The target was cell division protein ZapA from Candidatus Cloacimonadota.

Target sequence: MQTVEVEIFGRKFRLRTDDTAKTNAVVAAINAQLQNLQDLYEDLDFTKLLLLMALKQQEKINDLNHKNELLNTDIKKMNAMIGQIIGDA

Starting minibinder: HDPNVLTFKPDDWKLEAINIDIIIGLVKQLKIEVAILLELMKKQKEGSTPKIERQIAEAKRKVRKTHRKVLATLAKAEKLQQEIKESFKAN

The two are predicted to dock like this:
Amino acid sequence: MQTVEVEIFGRKFRLRTDDTAKTNAVVAAINAQLQNLQDLYEDLDFTKLLLLMALKQQEKINDLNHKNELLNTDIKKMNAMIGQIIGDA
Amino acid sequence: HDPNVLTFKPDDWKLEAINIDIIIGLVKQLKIEVAILLELMKKQKEGSTPKIERQIAEAKRKVRKTHRKVLATLAKAEKLQQEIKESFKAN
Repeated sequence: MQTVEVEIFGRKFRLRTDDTAKTNAVVAAINAQLQNLQDLYEDLDFTKLLLLMALKQQEKINDLNHKNELLNTDIKKMNAMIGQIIGDA
Repeated sequence: HDPNVLTFKPDDWKLEAINIDIIIGLVKQLKIEVAILLELMKKQKEGSTPKIERQIAEAKRKVRKTHRKVLATLAKAEKLQQEIKESFKAN
């Protein structure tokens, strides 16, 4: 475990981590997302930017879960059809 | 122990190599290959020839190959999901 100082949108935080390189990459991705949001919503403070990022990430998670459910249904149908057409063992 | 220092243990990023886009692409390929096979089987009902029989055999081979890739990718994804669930329970 190592302690690293990271900077998120001008604010410094100290993190204990077992993987410094991955931690820095996650922080860089967060900063990129916050910068994109600031470009769209000019007058948000740090707390509101974080809240907005969390909401958008949850929307993405919900969308991915929905796509996964549709995909699983599709695969079940294909498995059944392939068994009928080619050969059920 | 410093209460102002957060502990963050990032997950293994190699888990992200199995993403939903890969599975979607394979399923799209599989649908196309099944459609080709079904059309050839319809032509066979109208008059089977050795050429049609060879085309059906090749189409079946492609379907089996892509189908196995879909199943292998899903099995890897399910194993990864289970490992993530167990890591959360350990906390």

Every structure and binding effect described here was predicted by computer, and none was measured.

The first round tried H1N, and if I had to sum up the prediction in a word, it'd be neutral. The binder's N-terminal histidine had no lasting contact with the target, whereas asparagine hydrogen-bonded to target Arg16. A bond at a chain end competes with water and restrains a mobile residue, which may be why it added so little. The starting design remained the incumbent, meaning the best so far.

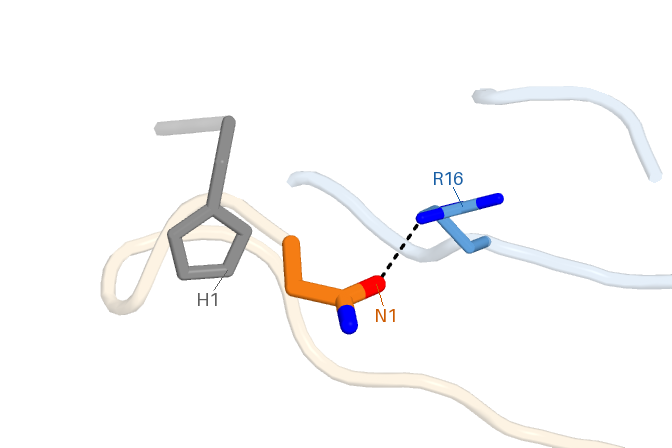
H1N is shown beside target Arg16, with the old side chain in gray, the new one in orange and the target residue in blue. Dashes in these pictures mark polar contacts in a single prediction; the discussion ignores those that don't recur across predictions.

The replacement R64K, in the binder's second helix, was expected to leave binding as it was. Arginine and lysine both rested against target Ile86. Each carries its positive charge on a hydrocarbon stalk, and either stalk presumably served to cover the isoleucine. Arg64 stayed.

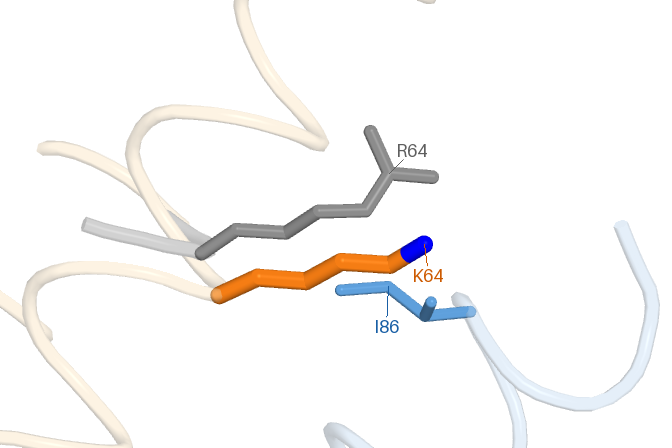
R64K is shown with target Ile86.

The I24Y variant came next, and was modelled as neither a stronger nor a weaker binder than the incumbent. From the binder's first helix, tyrosine leaned on target Leu71 just as isoleucine had. There seemed to be room for the ring, but it found no additional partner, and Ile24 was retained.

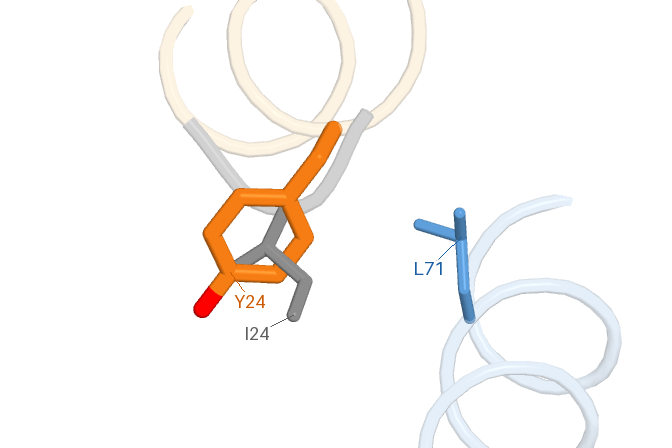
I24Y appears alongside target Leu71.

If E16L were made, the calculations said, binding would probably be improved. Neither glutamate nor leucine at this first-helix position held a steady contact with the target in that round, but the binder's surrounding residues gained some. Trp13 met target Leu64, Asp21 formed a salt bridge with target Lys67, and Ile24 lay against that same lysine.

My reading was that trading a charge for a nonpolar, helix-friendly side chain helped this stretch settle against the target's helix. The E16L design became the incumbent.

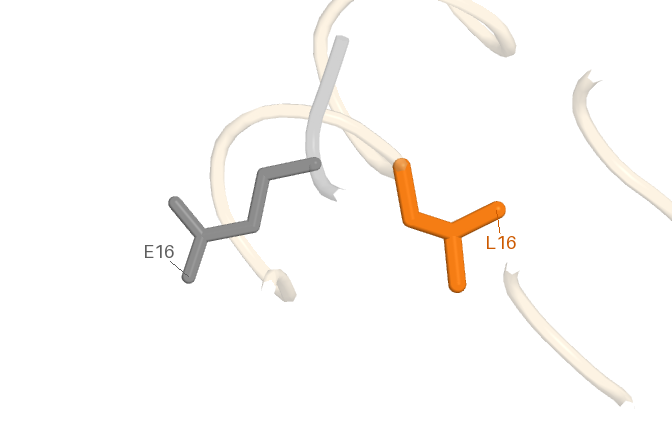
E16L is shown alone, with no target residue near enough to be drawn.

With I23G in place, the binder was predicted to outperform the incumbent. Ile23, also in the first helix, had pressed against target Leu71, which glycine only grazed. Elsewhere, binder Ala17 came into contact with target Leu64, and binder Asp11 gained a backbone hydrogen bond to target Lys22.

Glycine usually costs a helix some stability, and removing a hydrophobic contact usually costs something too. One plausible explanation was that isoleucine had acted as a wedge, and that removing it let the helix seat better. I23G was carried forward with E16L.

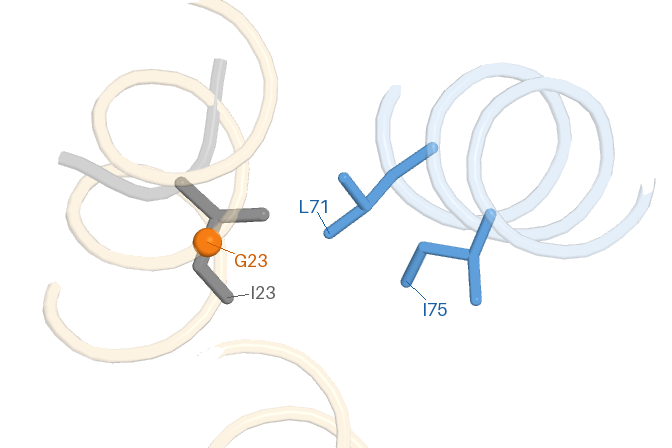
I23G is shown with target Leu71 and Ile75.

The next round logged L74K, and computed affinity for the target improved. This second-helix residue lay against target Ile75 both before and after, so the contacts did not explain the gain. Lysine can offer its carbon chain to a nonpolar neighbor while leaving its charge in water, which might suit the rim of an interface, but that was only a guess. Lys74 joined the incumbent.

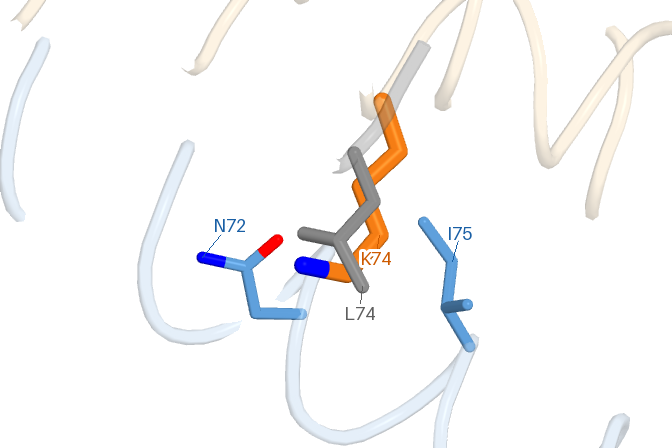
L74K appears with target Asn72 and Ile75.

For L38I, my one-word summary of the prediction was neutral. Toward the far end of the binder's first helix, both isomers made nonpolar contact with target Ile85. Moving the side chain's branch point apparently mattered little there, and Leu38 stayed.

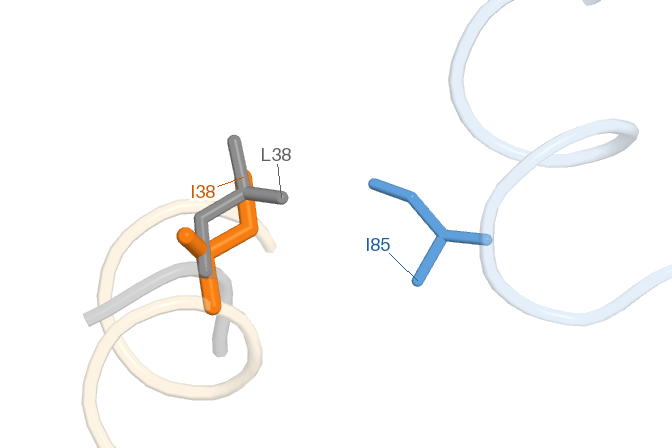
L38I is shown next to target Ile85.

D12N was expected to leave binding about where it stood. In the loop leading into the binder's first helix, aspartate only brushed target Lys22, and so did asparagine. An acid near a lysine can look important, but the indifference to losing the charge suggested that this pair contributed little. The incumbent kept Asp12.

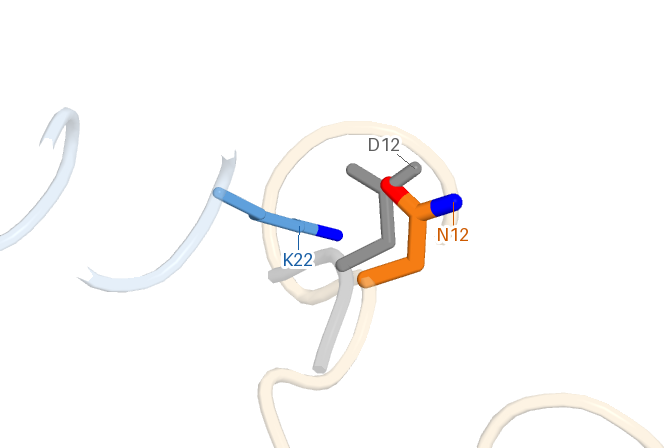
D12N is drawn with target Lys22.

Built from the same incumbent, the F8Y variant was predicted to bind no more tightly and no more loosely. Phe8, in the binder's strand, made a main-chain hydrogen bond with the backbone of target Arg16 and a backbone hydrogen bond to target Thr17, while its ring lay against target Thr23 and Val26.

Tyrosine preserved the hydrogen bonds and the Thr23 contact but lost Val26, and binder Lys9 lost touch with target Met1. The intact strand pairing may have been why these losses were tolerated. Phe8 was retained.

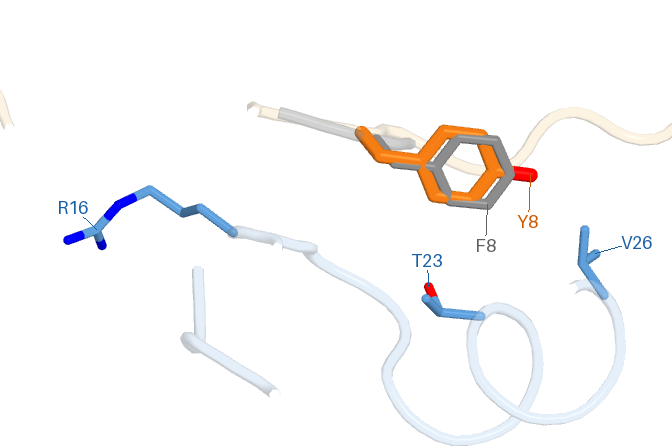
F8Y is shown among target Arg16, Thr23 and Val26.

Were H1W made, binding would probably be untouched, according to the model. In this background histidine just skimmed target Arg16, and the much larger tryptophan did no more. Taken with H1N, this suggested that the binder's N-terminal residue was too loosely engaged for its identity to matter much. His1 stayed.

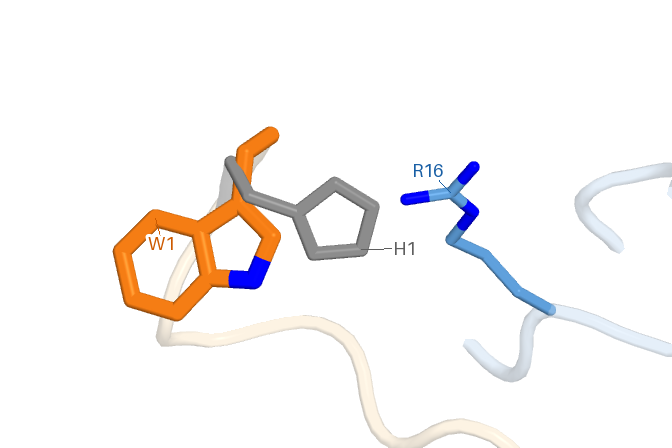
H1W appears beside target Arg16.

With K31M in place, the binder matched the incumbent in predicted binding. Lys31, in the first helix, had formed a salt bridge with target Asp74 and lain along target Met78. Methionine touched both residues but could not pair charges. Exposed salt bridges are often worth little once the cost of shedding water is paid, so nonpolar contact may have been an even trade. Lys31 was kept.

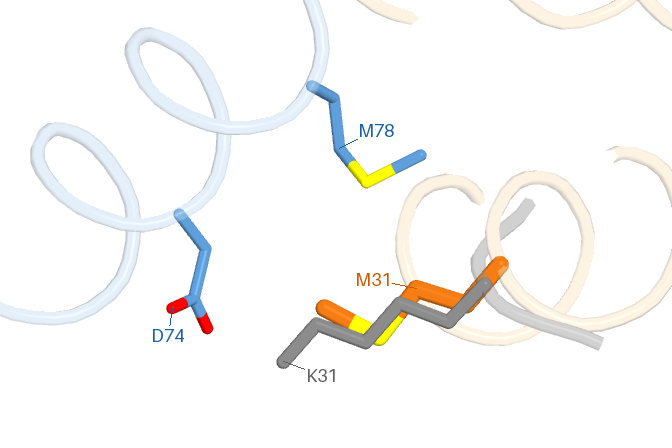
K31M is shown with target Asp74 and Met78.

K60N was logged next, with modelled affinity maintained. The shorter asparagine still reached target Ile86 from the binder's second helix. Binder Leu37 no longer met that isoleucine, however, and binder His67 lost its close packing against target Asn79. Neither loss seemed to carry much weight, and the incumbent went on with Lys60.

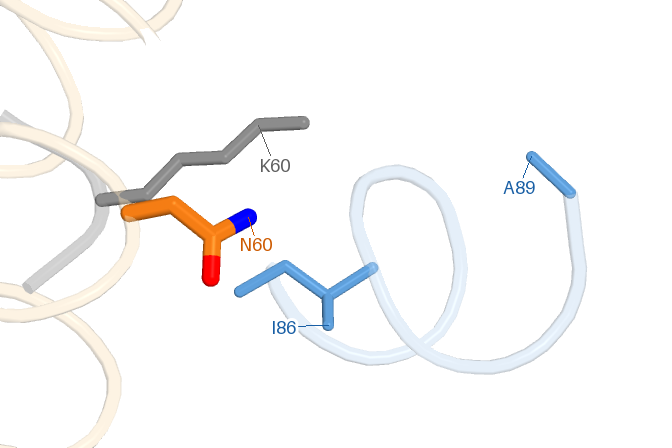
K60N is drawn with target Ile86 and Ala89.

If I had to give L30F a single word, the computed result would make it neutral. Phenylalanine sat against target Met78 and Ile82, as leucine had from this first-helix position, but the contacts around it were reshuffled. Binder Val27 and His67 picked up target Met78, and binder Arg64 formed a salt bridge with target Asp88. Meanwhile, binder Lys31 and Val34 lost Met78, and binder Ile24 lost target Leu71.

The gains and losses from fitting in the ring appeared to cancel, and Leu30 stayed.

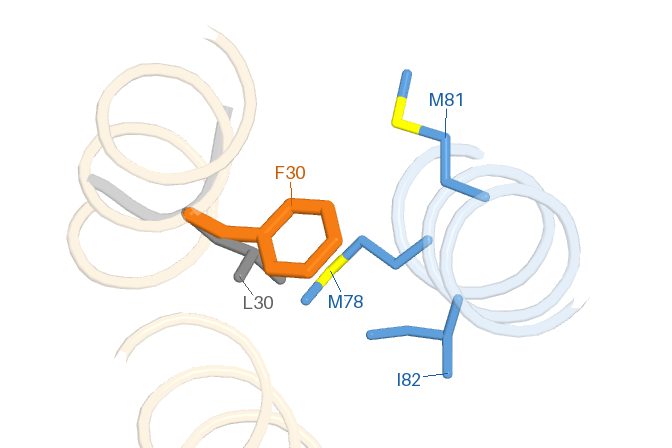
L30F is shown among target Met78, Met81 and Ile82.

V34A was expected to leave binding essentially as it was. A turn further along the binder's first helix, valine had touched target Met78, Met81 and Ile82, whereas alanine reached only Met81. The contacts did not explain why so little changed, though alanine's stronger preference for helices might have offset the lost packing. Val34 was retained.

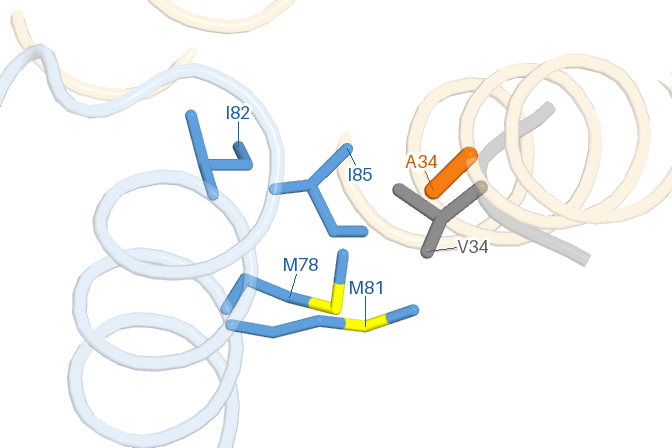
V34A appears with target Met78, Met81, Ile82 and Ile85.

The W13Y variant was made from the incumbent and came out neither stronger nor weaker in the prediction. At the start of the binder's first helix, both rings lay against target Ile61 and Leu64. The smaller aromatic was apparently enough to cover that nonpolar patch, but it offered no advantage, so Trp13 stayed.

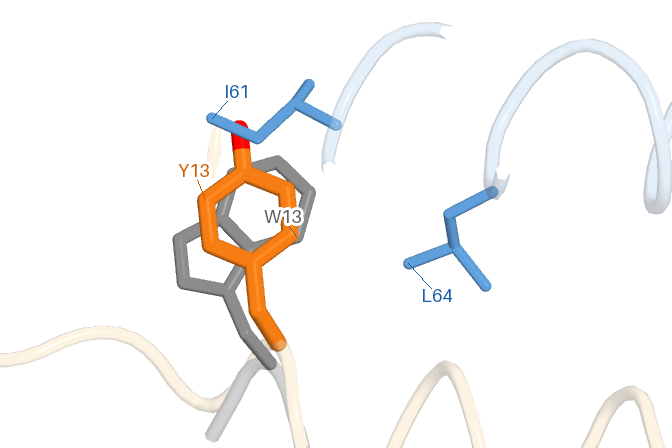
W13Y is shown with target Ile61 and Leu64.

If D11V were made, the modelling indicated, binding would probably be improved. This binder loop residue kept its backbone hydrogen bond to target Lys22, so that bond did not need the acidic side chain. The new contact was distant, a salt bridge between binder Arg64 and target Asp88.

That bridge had also appeared with L30F without a net gain, so I was wary of giving it all the credit. Valine restricts the backbone more than aspartate does and may have steadied the link between strand and helix, but the contacts left the cause open. The D11V design became the incumbent.

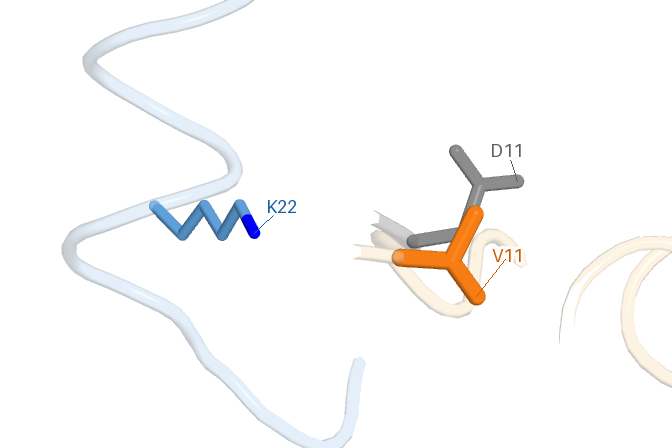
D11V is drawn beside target Lys22.

With G23K in place, the binder was predicted to underperform the incumbent by a wide margin. Where glycine had hardly reached target Leu71, lysine pressed against both Leu71 and Ile75 and hydrogen-bonded to target Asn68. Binder Val27 also gained contact with target Ile75.

More contacts thus went with a much poorer prediction. Since glycine had also beaten isoleucine, the simplest inference was that bulk here interfered with the close approach of the helices. Lysine may have paid a further price for bringing a charge among nonpolar side chains. Gly23 stayed.

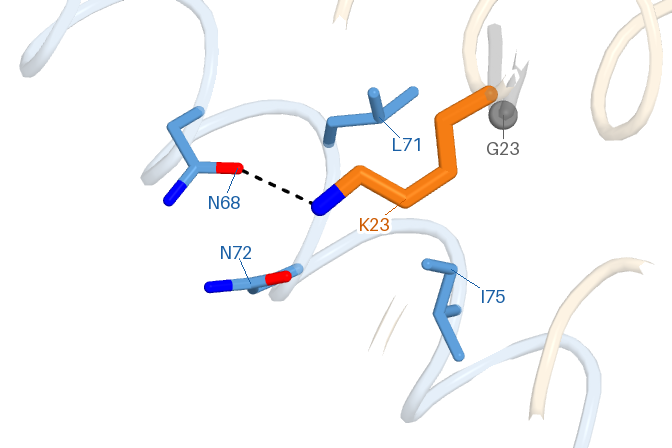
G23K is shown among target Asn68, Leu71, Asn72 and Ile75.

S48G went into the log with predicted affinity maintained. Neither serine nor glycine in this binder loop made any persistent contact with the target, and any added flexibility seemed not to matter. The incumbent kept Ser48.

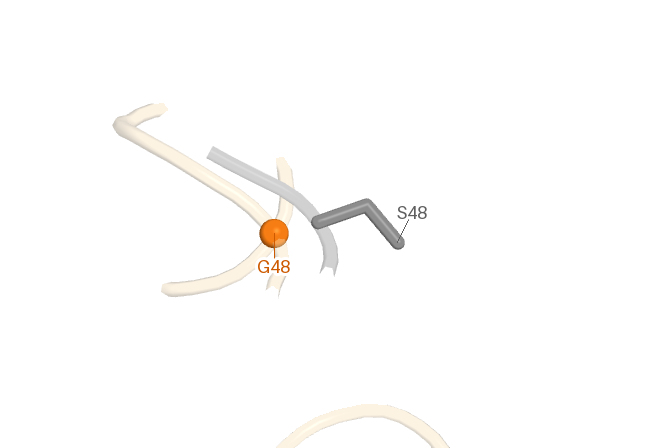
S48G is shown alone, with no target residue within drawing range.

The best design of the series carried D11V, E16L, I23G and L74K. It ranked far above the start in predicted binding, and its interface was modelled with confidence. In that model, binder Leu16 did rest against target Leu64, and binder Gln81 hydrogen-bonded to target Asn68.

Final sequence: HDPNVLTFKPVDWKLLAINIDIGIGLVKQLKIEVAILLELMKKQKEGSTPKIERQIAEAKRKVRKTHRKVLATKAKAEKLQQEIKESFKAN

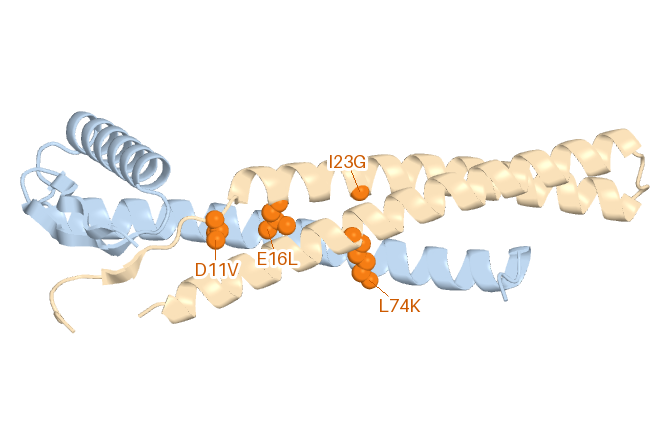
The whole final complex is shown with the target in pale blue, the binder in pale orange and the side chains that differ from the start as orange spheres.

The predictions favored a binder that held both a strand and a long helical surface of ZapA. At the strand, binder Leu6 and Phe8 paired their backbones with target Arg14 and Arg16. They were supported by an acid at binder position 2 for target Arg14, a nonpolar Val5, and an aromatic ring at position 8 against target Thr23. In the binder's following loop, valine was preferred to aspartate at position 11.

Along the helical surface, the favored side chains were mostly nonpolar. An aromatic at binder position 13, together with Leu16, Ala17 and Ile20, gathered around target Leu64, and binder Ile24 covered target Leu71. Binder Leu30, Val34, Leu37, Leu38 and Val63 covered the target's hydrophobic run from Met78 to Ile86. Target Ile75 was met by binder Val70 and by position 74, where lysine did better than leucine. Polar contacts accompanied this stripe: binder Asp21, Lys31 and Arg64 paired with target Lys67, Asp74 and Asp88, respectively, and binder His67 hydrogen-bonded to target Asn79. The Lys31 bridge, at least, appeared replaceable.

The main thing the predictions argued against was bulk at binder position 23, where glycine beat isoleucine and lysine was far worse than glycine. Larger rings at binder positions 1, 24 and 30 brought no predicted benefit. The favored replacements added little direct contact of their own, which suggested that how the whole binder sat on this target mattered more than how much any one side chain touched.